# Editing a nanobody against gamma-glutamylcyclotransferase

The starting design is a 125-residue nanobody set against a loop-rich face of gamma-glutamylcyclotransferase from an unclassified Zobellviridae virus. All structures and binding outcomes here are computer predictions, not measurements.

Target: MHKLIAVYGSLREGLHNHCVLNGAEKVGNTIIKGWDMFSLGGFPYVLKGEGDVVIEVYKVDNSDTLEDLDCLEGYPTFYDRVDDLDTEFGKASMYFMHNHYTVGNPAVESGDWFDYTTNGGR

Starting nanobody: EVQLLESGGGLVQPGGSLRLSCAASGRTDGIYIVGWFRQAPGKGREFVATIDVANGGTYYGDSVKGRFTISRDNSKNTAYLQMNSLRAEDTAVYYCAALAADVTSSGIEGLRTYWGQGTQVTVSS

The two are predicted to dock like this:
Amino acid sequence: MHKLIAVYGSLREGLHNHCVLNGAEKVGNTIIKGWDMFSLGGFPYVLKGEGDVVIEVYKVDNSDTLEDLDCLEGYPTFYDRVDDLDTEFGKASMYFMHNHYTVGNPAVESGDWFDYTTNGGR
Amino acid sequence: EVQLLESGGGLVQPGGSLRLSCAASGRTDGIYIVGWFRQAPGKGREFVATIDVANGGTYYGDSVKGRFTISRDNSKNTAYLQMNSLRAEDTAVYYCAALAADVTSSGIEGLRTYWGQGTQVTVSS
């Protein structure tokens, strides 16, 4: 009765929306392949691609928290969700943007939003 | 929060043109993306076009590429959809949508989608 949630943006530990996870257990950190990260300025998004993205994985077993995550991420209109992302911790859900809703934003080449926002980007 | 108001719909002959407007009001400084979607009777929502507010980048659905142009007037917080070479299959209610940052009463900053009320476009001889 839990879902693994992969987060790469403002929900990460130490960033301003982390509290929305409502104390969910952090399972670990890892890097996923096959995704490219970009910046909207205040928020990141990822597209299917060839890059690496730094994620944190959380075990969420509260339906209210899952609803809050959907709301926070602008799902399902501009952001979508993959529910079968393979991670070393198991299948996880992750929010991403459809590529036909935005173009031309700066790449976050490292795939690491924490580093990008705390170290001035790259 | 953001309010979106569409205008410019109407009845037009095949091959004709219309220009739709989407005026944004409220907390417009957090808008990232403005887009147009359409819904014909008995069908689901179809993506038409988007414009990125910060960099002006645009993207179009395959069925409208080359015929429709999205643009934005930054000073008026208004996006436009120029629709040329209209066909019967373009008949639909056209909705403006915006992806914007907003803060809940509890202080959580998130991305929200705002929708206009829709404007009817009818292409008929």

Numbering runs sequentially along each chain. The nanobody's binding loops, CDR1 to CDR3, share the work with its framework. Binder I33, F37, A97, L99 and T113 surround target F78. CDR2 hydrogen-bonds along the target's H100–N105 loop, while binder L111 in CDR3 rests against target F43 and Y79.

Each mutant is compared with the baseline, the best design so far.

## G57->F/L99->K/L111->F

Does this mutant strengthen binding?

Result: No, predicted binding weakens. Binder L99 and L111 normally meet target aromatic rings, while G57 grazes target V103. The mutant has no reliable pose, but a charged lysine beside target F78 is one plausible cost.

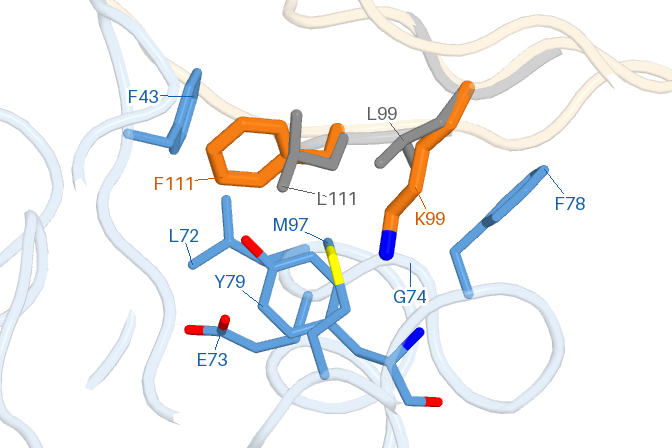
L111->F and L99->K, overlaid on the baseline pose near target F43, F78 and Y79, with old side chains gray, new ones orange and target residues blue. Dashes in these pictures mark polar contacts in a single prediction; only those that persist from model to model count as bonds in the text.

## I33->L/E109->I/L111->T

Quick check: gain, loss, or wash?

Result: A predicted loss. In the baseline, binder I33 touches target F78, and E109 and L111 touch target F43. The new contacts are uncertain, though a small, polar threonine may cover that ring poorly.

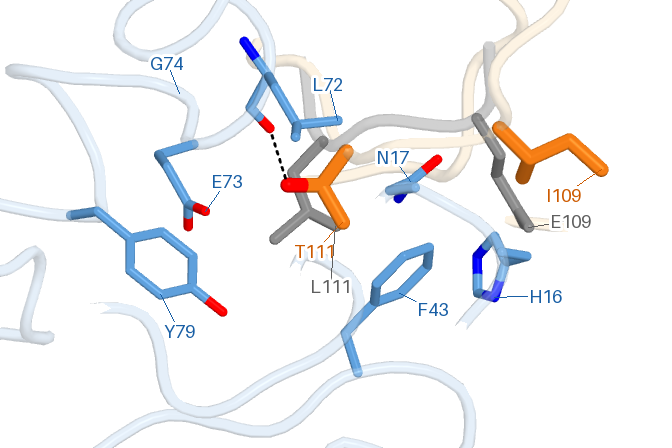
L111->T and E109->I near target N17, F43 and Y79.

## Y32->N/T58->L/A101->I

Which direction does binding move?

Result: Downward in the model, with no dependable pose. Binder T58 and A101 have little contact to lose, but Y32 in CDR1 leans on target L40 and F43, a hydrophobic patch that asparagine may suit less.

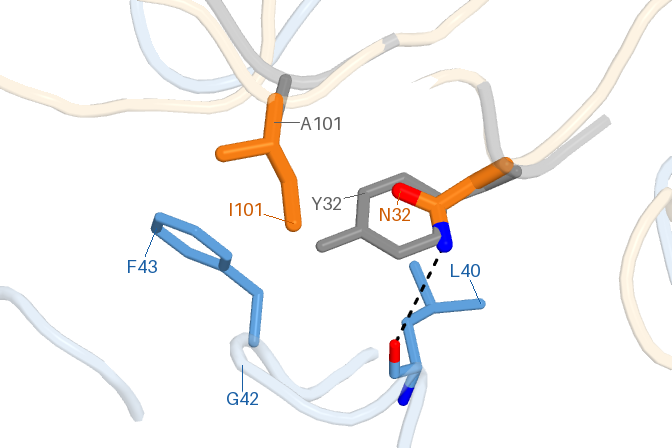
Y32->N and A101->I near target L40 and F43.

## D52->S/A97->W/E109->T

Do these edits tighten binding?

Result: No, computed binding gets weaker. The mutant cannot be placed reliably. Serine might miss binder D52's hydrogen bonds to target T102 and N105, and tryptophan might crowd target F78 where binder A97 fits.

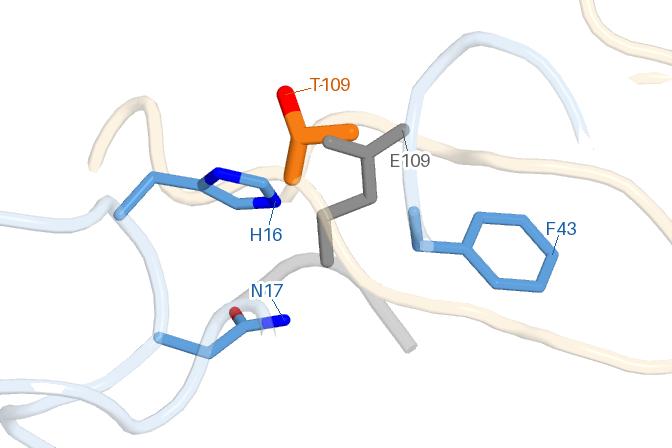
E109->T near target H16, N17 and F43.

## Y32->L/A101->V/T113->D

Is this a gain, a loss, or a wash?

Result: A predicted gain, and the new baseline. In CDR3, D113 keeps threonine's packing and adds hydrogen bonds to the side chain and backbone of target T77, natural partners for a carboxylate. Binder V101 reaches target F43, which alanine only brushed, and framework W115 also bonds to target T77. Together these may outweigh the reduced contact at binder L32.

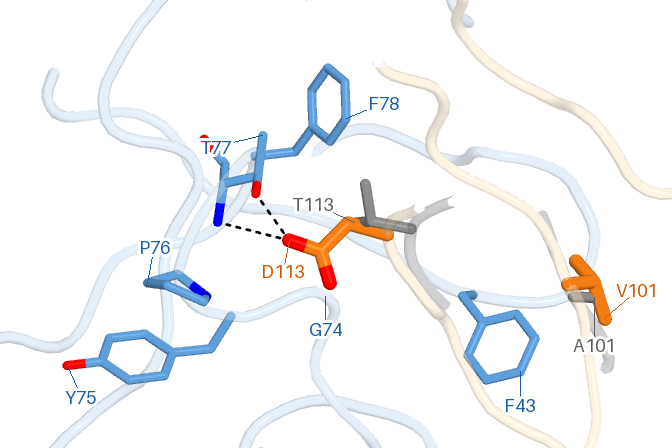
T113->D and A101->V near target F43, T77 and F78.

## D52->T/I108->L/E109->P

Which way does binding go?

Result: Upward in the prediction, so these edits join the baseline. Binder T52 keeps a hydrogen bond to target T102 and adds one to the backbone of target V103. Binder L108 shifts from target V20 and L72 to H16. The backbone of binder P109 bonds to target H16 and N17, and proline's rigidity may steady CDR3.

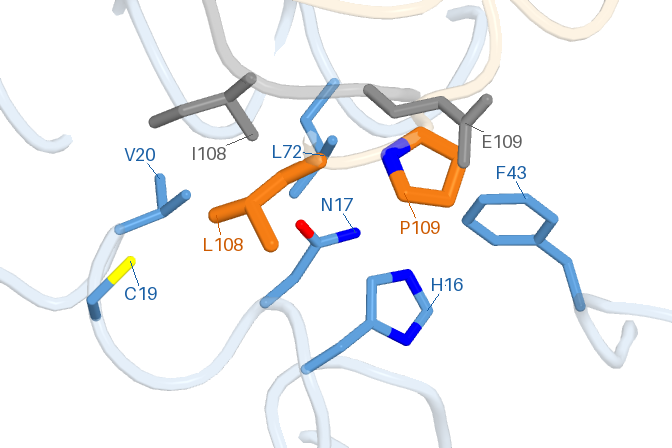
E109->P and I108->L near target H16, N17, V20 and F43.

## T58->I/A98->F/L111->K

Does this combination strengthen binding?

Result: No, modelled binding weakens. Binder K111 retains leucine's contacts and adds a salt bridge to target E73, while I58 and F98 stay peripheral. Binder L32 loses touch with target L40, but the contacts do not clearly explain the decline.

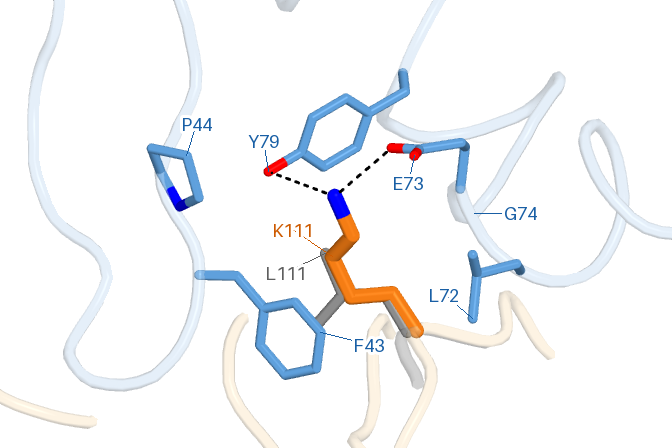
L111->K near target F43, E73 and Y79.

## T52->I/G110->I/D113->T

Gain, loss, or wash here?

Result: A large predicted loss, without a trustworthy pose. Isoleucine lacks binder T52's hydroxyl, and reverting D113 removes the carboxylate facing target T77, so hydrogen bonding may suffer in both CDR2 and CDR3.

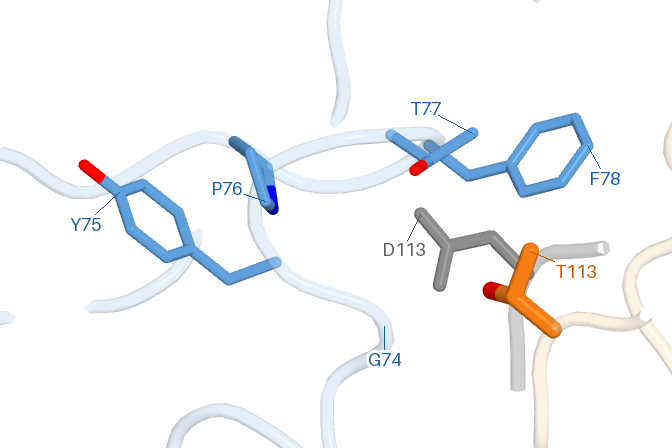
D113->T near target T77 and F78.

## T52->G/Y59->V/G110->A

Where does binding move?

Result: Downward, by prediction. Glycine gives up binder T52's hydrogen bonds to target T102 and V103, and binder L111 loses its backbone bond to target G74. Broader packing by V59 in CDR2 apparently cannot compensate.

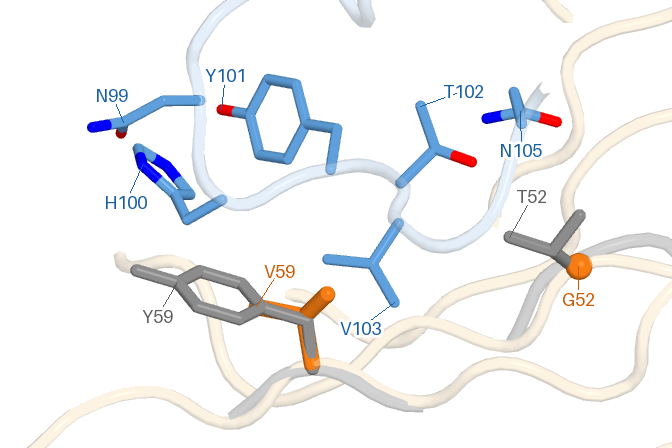
Y59->V and T52->G near target H100, T102 and V103.

## N55->S/V101->I/L108->P

Does this mutant bind more strongly?

Result: No, predicted binding is much weaker, and the pose is unresolved. Serine may be too short to copy binder N55's bonds to the target backbone at V103 and G104. Proline could also distort CDR3 beside target H16.

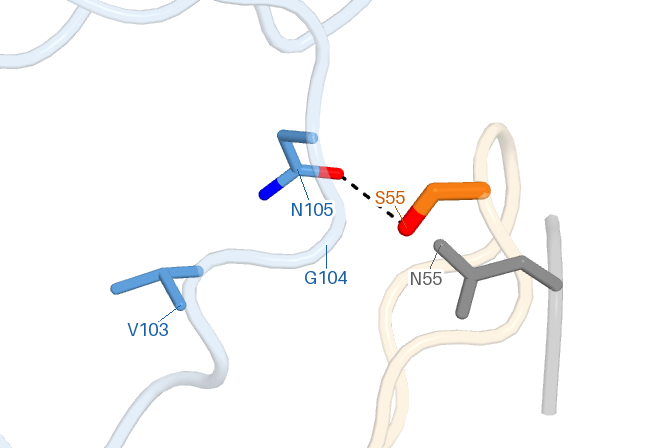
N55->S near target V103, G104 and N105.

## Y59->L/A98->F/L108->M

A quick check: gain, loss, or wash?

Result: A computed loss. Binder L59 spreads along target H100–V103, and binder M108 still meets target H16. However, binder L111 and D113 lose bonds to the target backbone at G74 and T77, which may matter more than the added packing.

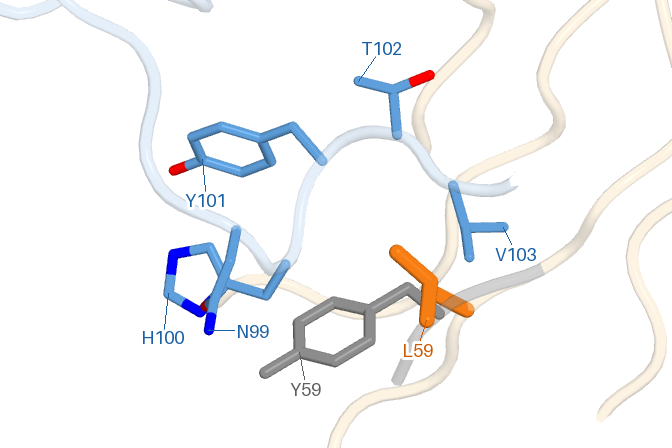
Y59->L near target H100, Y101 and V103.

## T52->V/G57->K/L99->S

In which direction does binding shift?

Result: Sharply downward in the model, which finds no convincing pose. Valine mimics binder T52's shape without its hydroxyl, and serine offers target F78 less hydrophobic surface than binder L99 does. Either could contribute.

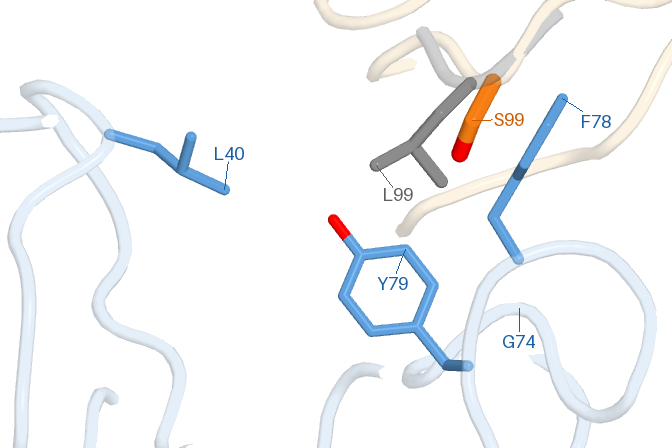
L99->S near target F78 and Y79.

## Y59->R/V101->Y/R112->Y

Do these edits improve binding?

Result: No, binding is predicted to weaken. Binder R59 bonds to the backbone of target H100, and binder Y112 settles against target C71 and L72. Possibly offsetting this, binder T52 loses its bond to target V103 and binder D113 slips off target F78.

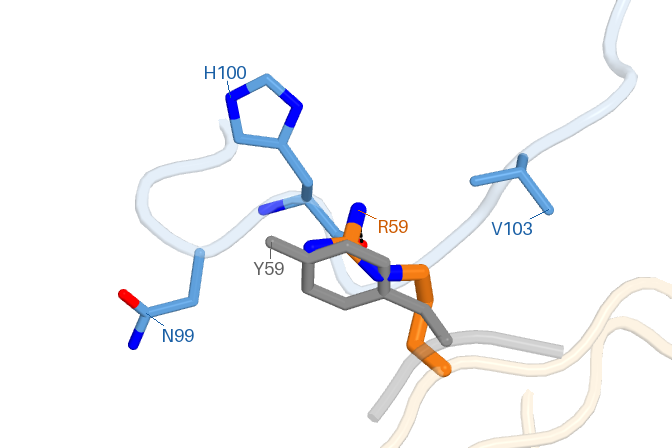
Y59->R near target N99, H100 and V103.

## N55->F/L99->N/L111->Y

Does this come out as a gain, loss, or wash?

Result: A heavy predicted loss. With no reliable pose, chemistry is the only guide: phenylalanine cannot make binder N55's side-chain hydrogen bonds, and binder N99 would put a polar group beside target F78.

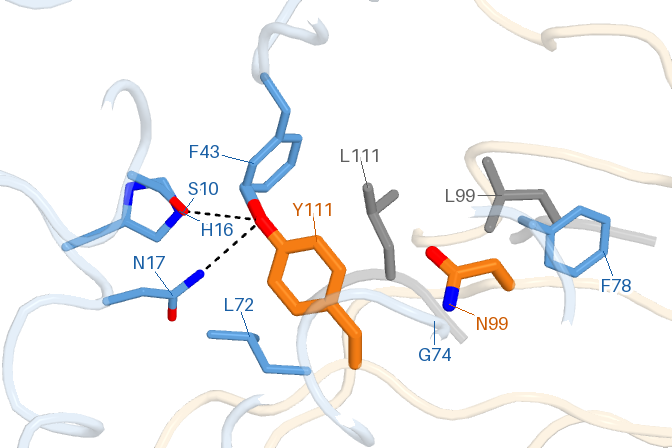
L111->Y and L99->N near target F43, L72 and F78.

## L32->F/T52->S/G110->S

Which way does binding head?

Result: Far downward in the prediction. Binder L32 grows beside target L40, while binder T52 keeps a hydroxyl but sheds its methyl group. The mutant's placement is uncertain, so the cause stays open.

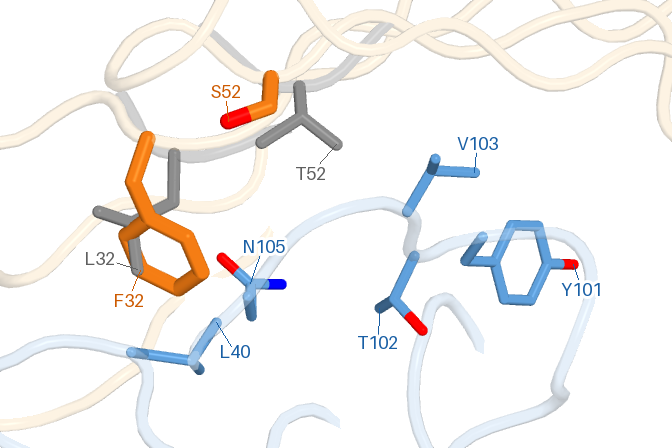
T52->S and L32->F near target L40, T102 and V103.

## Y59->N/L99->M/L111->I

Does this set strengthen binding?

Result: No, computed binding is much weaker. Binder N59 bonds to the backbone of target H100, binder M99 extends to target Y79 and M97, and binder I111 keeps its backbone bonds. Framework F37 leaves target T77, but the contacts hardly account for so large a drop.

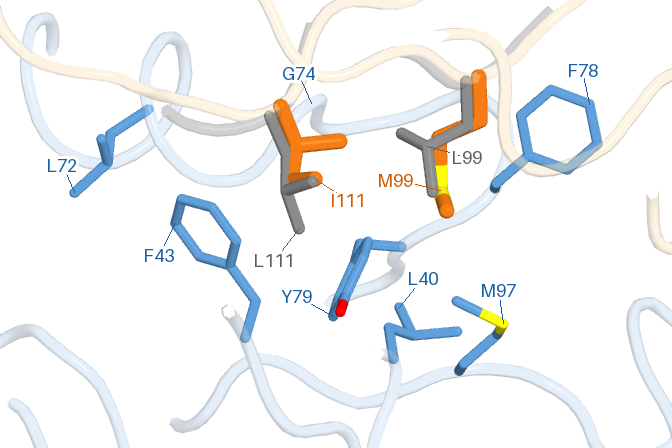
L111->I and L99->M near target F43, F78, Y79 and M97.

## N55->Q/A98->D/V101->W

Gain, loss, or wash?

Result: A large modelled loss, with no settled pose. Glutamine may overshoot binder N55's backbone partners, aspartate brings charge near target F78, and tryptophan may crowd target F43.

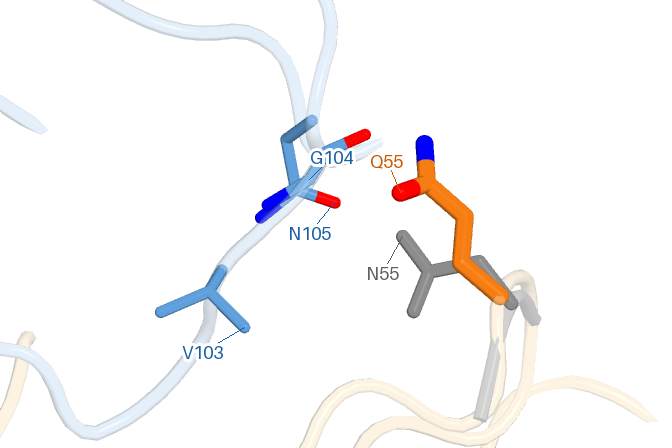
N55->Q, overlaid on the baseline pose near target V103, G104 and N105.

## A98->G/V103->I/G110->V

Which direction does binding take?

Result: Upward in the prediction, making this the baseline. Binder V110 presses against hydrophobic target L72, which glycine only skimmed, and binder L108 picks up target C19. Binder G98 remains marginal and I103 has no lasting target contact. The new packing is a plausible explanation, though no edit is tested alone.

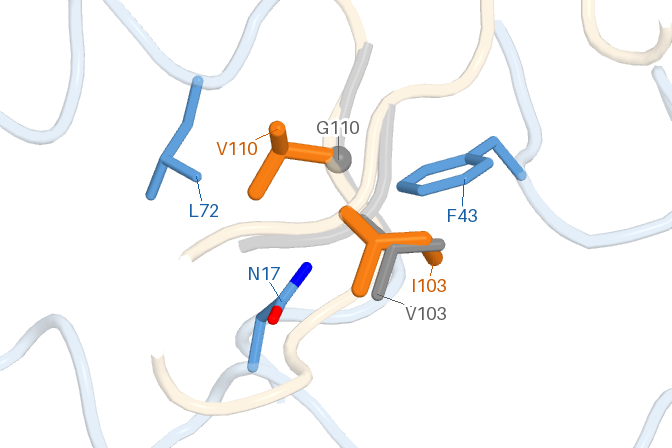
G110->V and V103->I, shown with target N17, F43 and L72.

## What this target wants from a binder

The best design carries Y32->L/T113->D/A101->V, D52->T/I108->L/E109->P and A98->G/V103->I/G110->V. It is predicted to bind far better than the start, with moderate confidence in its interface.

Final nanobody: EVQLLESGGGLVQPGGSLRLSCAASGRTDGILIVGWFRQAPGKGREFVATITVANGGTYYGDSVKGRFTISRDNSKNTAYLQMNSLRAEDTAVYYCAGLAVDITSSGLPVLRDYWGQGTQVTVSS

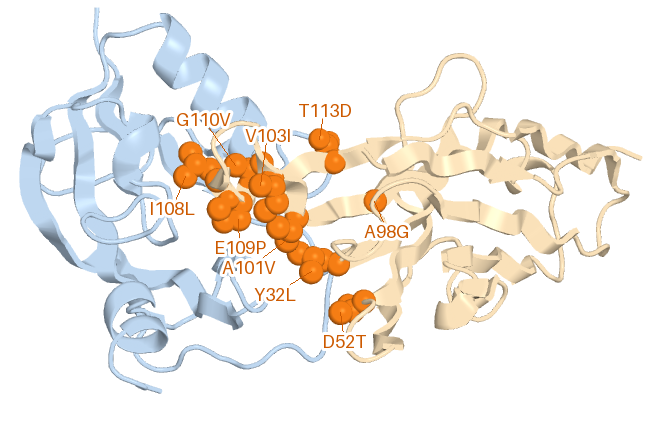
The final complex, with the target pale blue, the binder pale orange and side chains changed from the start as orange spheres.

Because edits arrive in groups, preferences at single positions are inferences. The predictions favor hydrophobic cover for the target's aromatic rings: binder I33, F37, A97 and L99 around target F78, binder V101 and L111 on target F43, and framework F37 and F47 on target Y101. Nearby, they favor binder L108 and V110 against target C19 and L72, with binder P109's backbone bonded to target N17.

They also favor short hydrogen-bonding side chains: binder T50, T52 and N55 along target Y101–G104, and binder D113, supported by W115, at target T77.

The predictions argue against replacing binder T52, N55, Y59, L99 or L111, or going larger than valine at binder position 101, since every mutant doing so fares worse. Even similar side chains and extra contacts can accompany weaker predicted binding, so the favored approach is to add modest packing while preserving the hydrogen bonds to the target's backbone.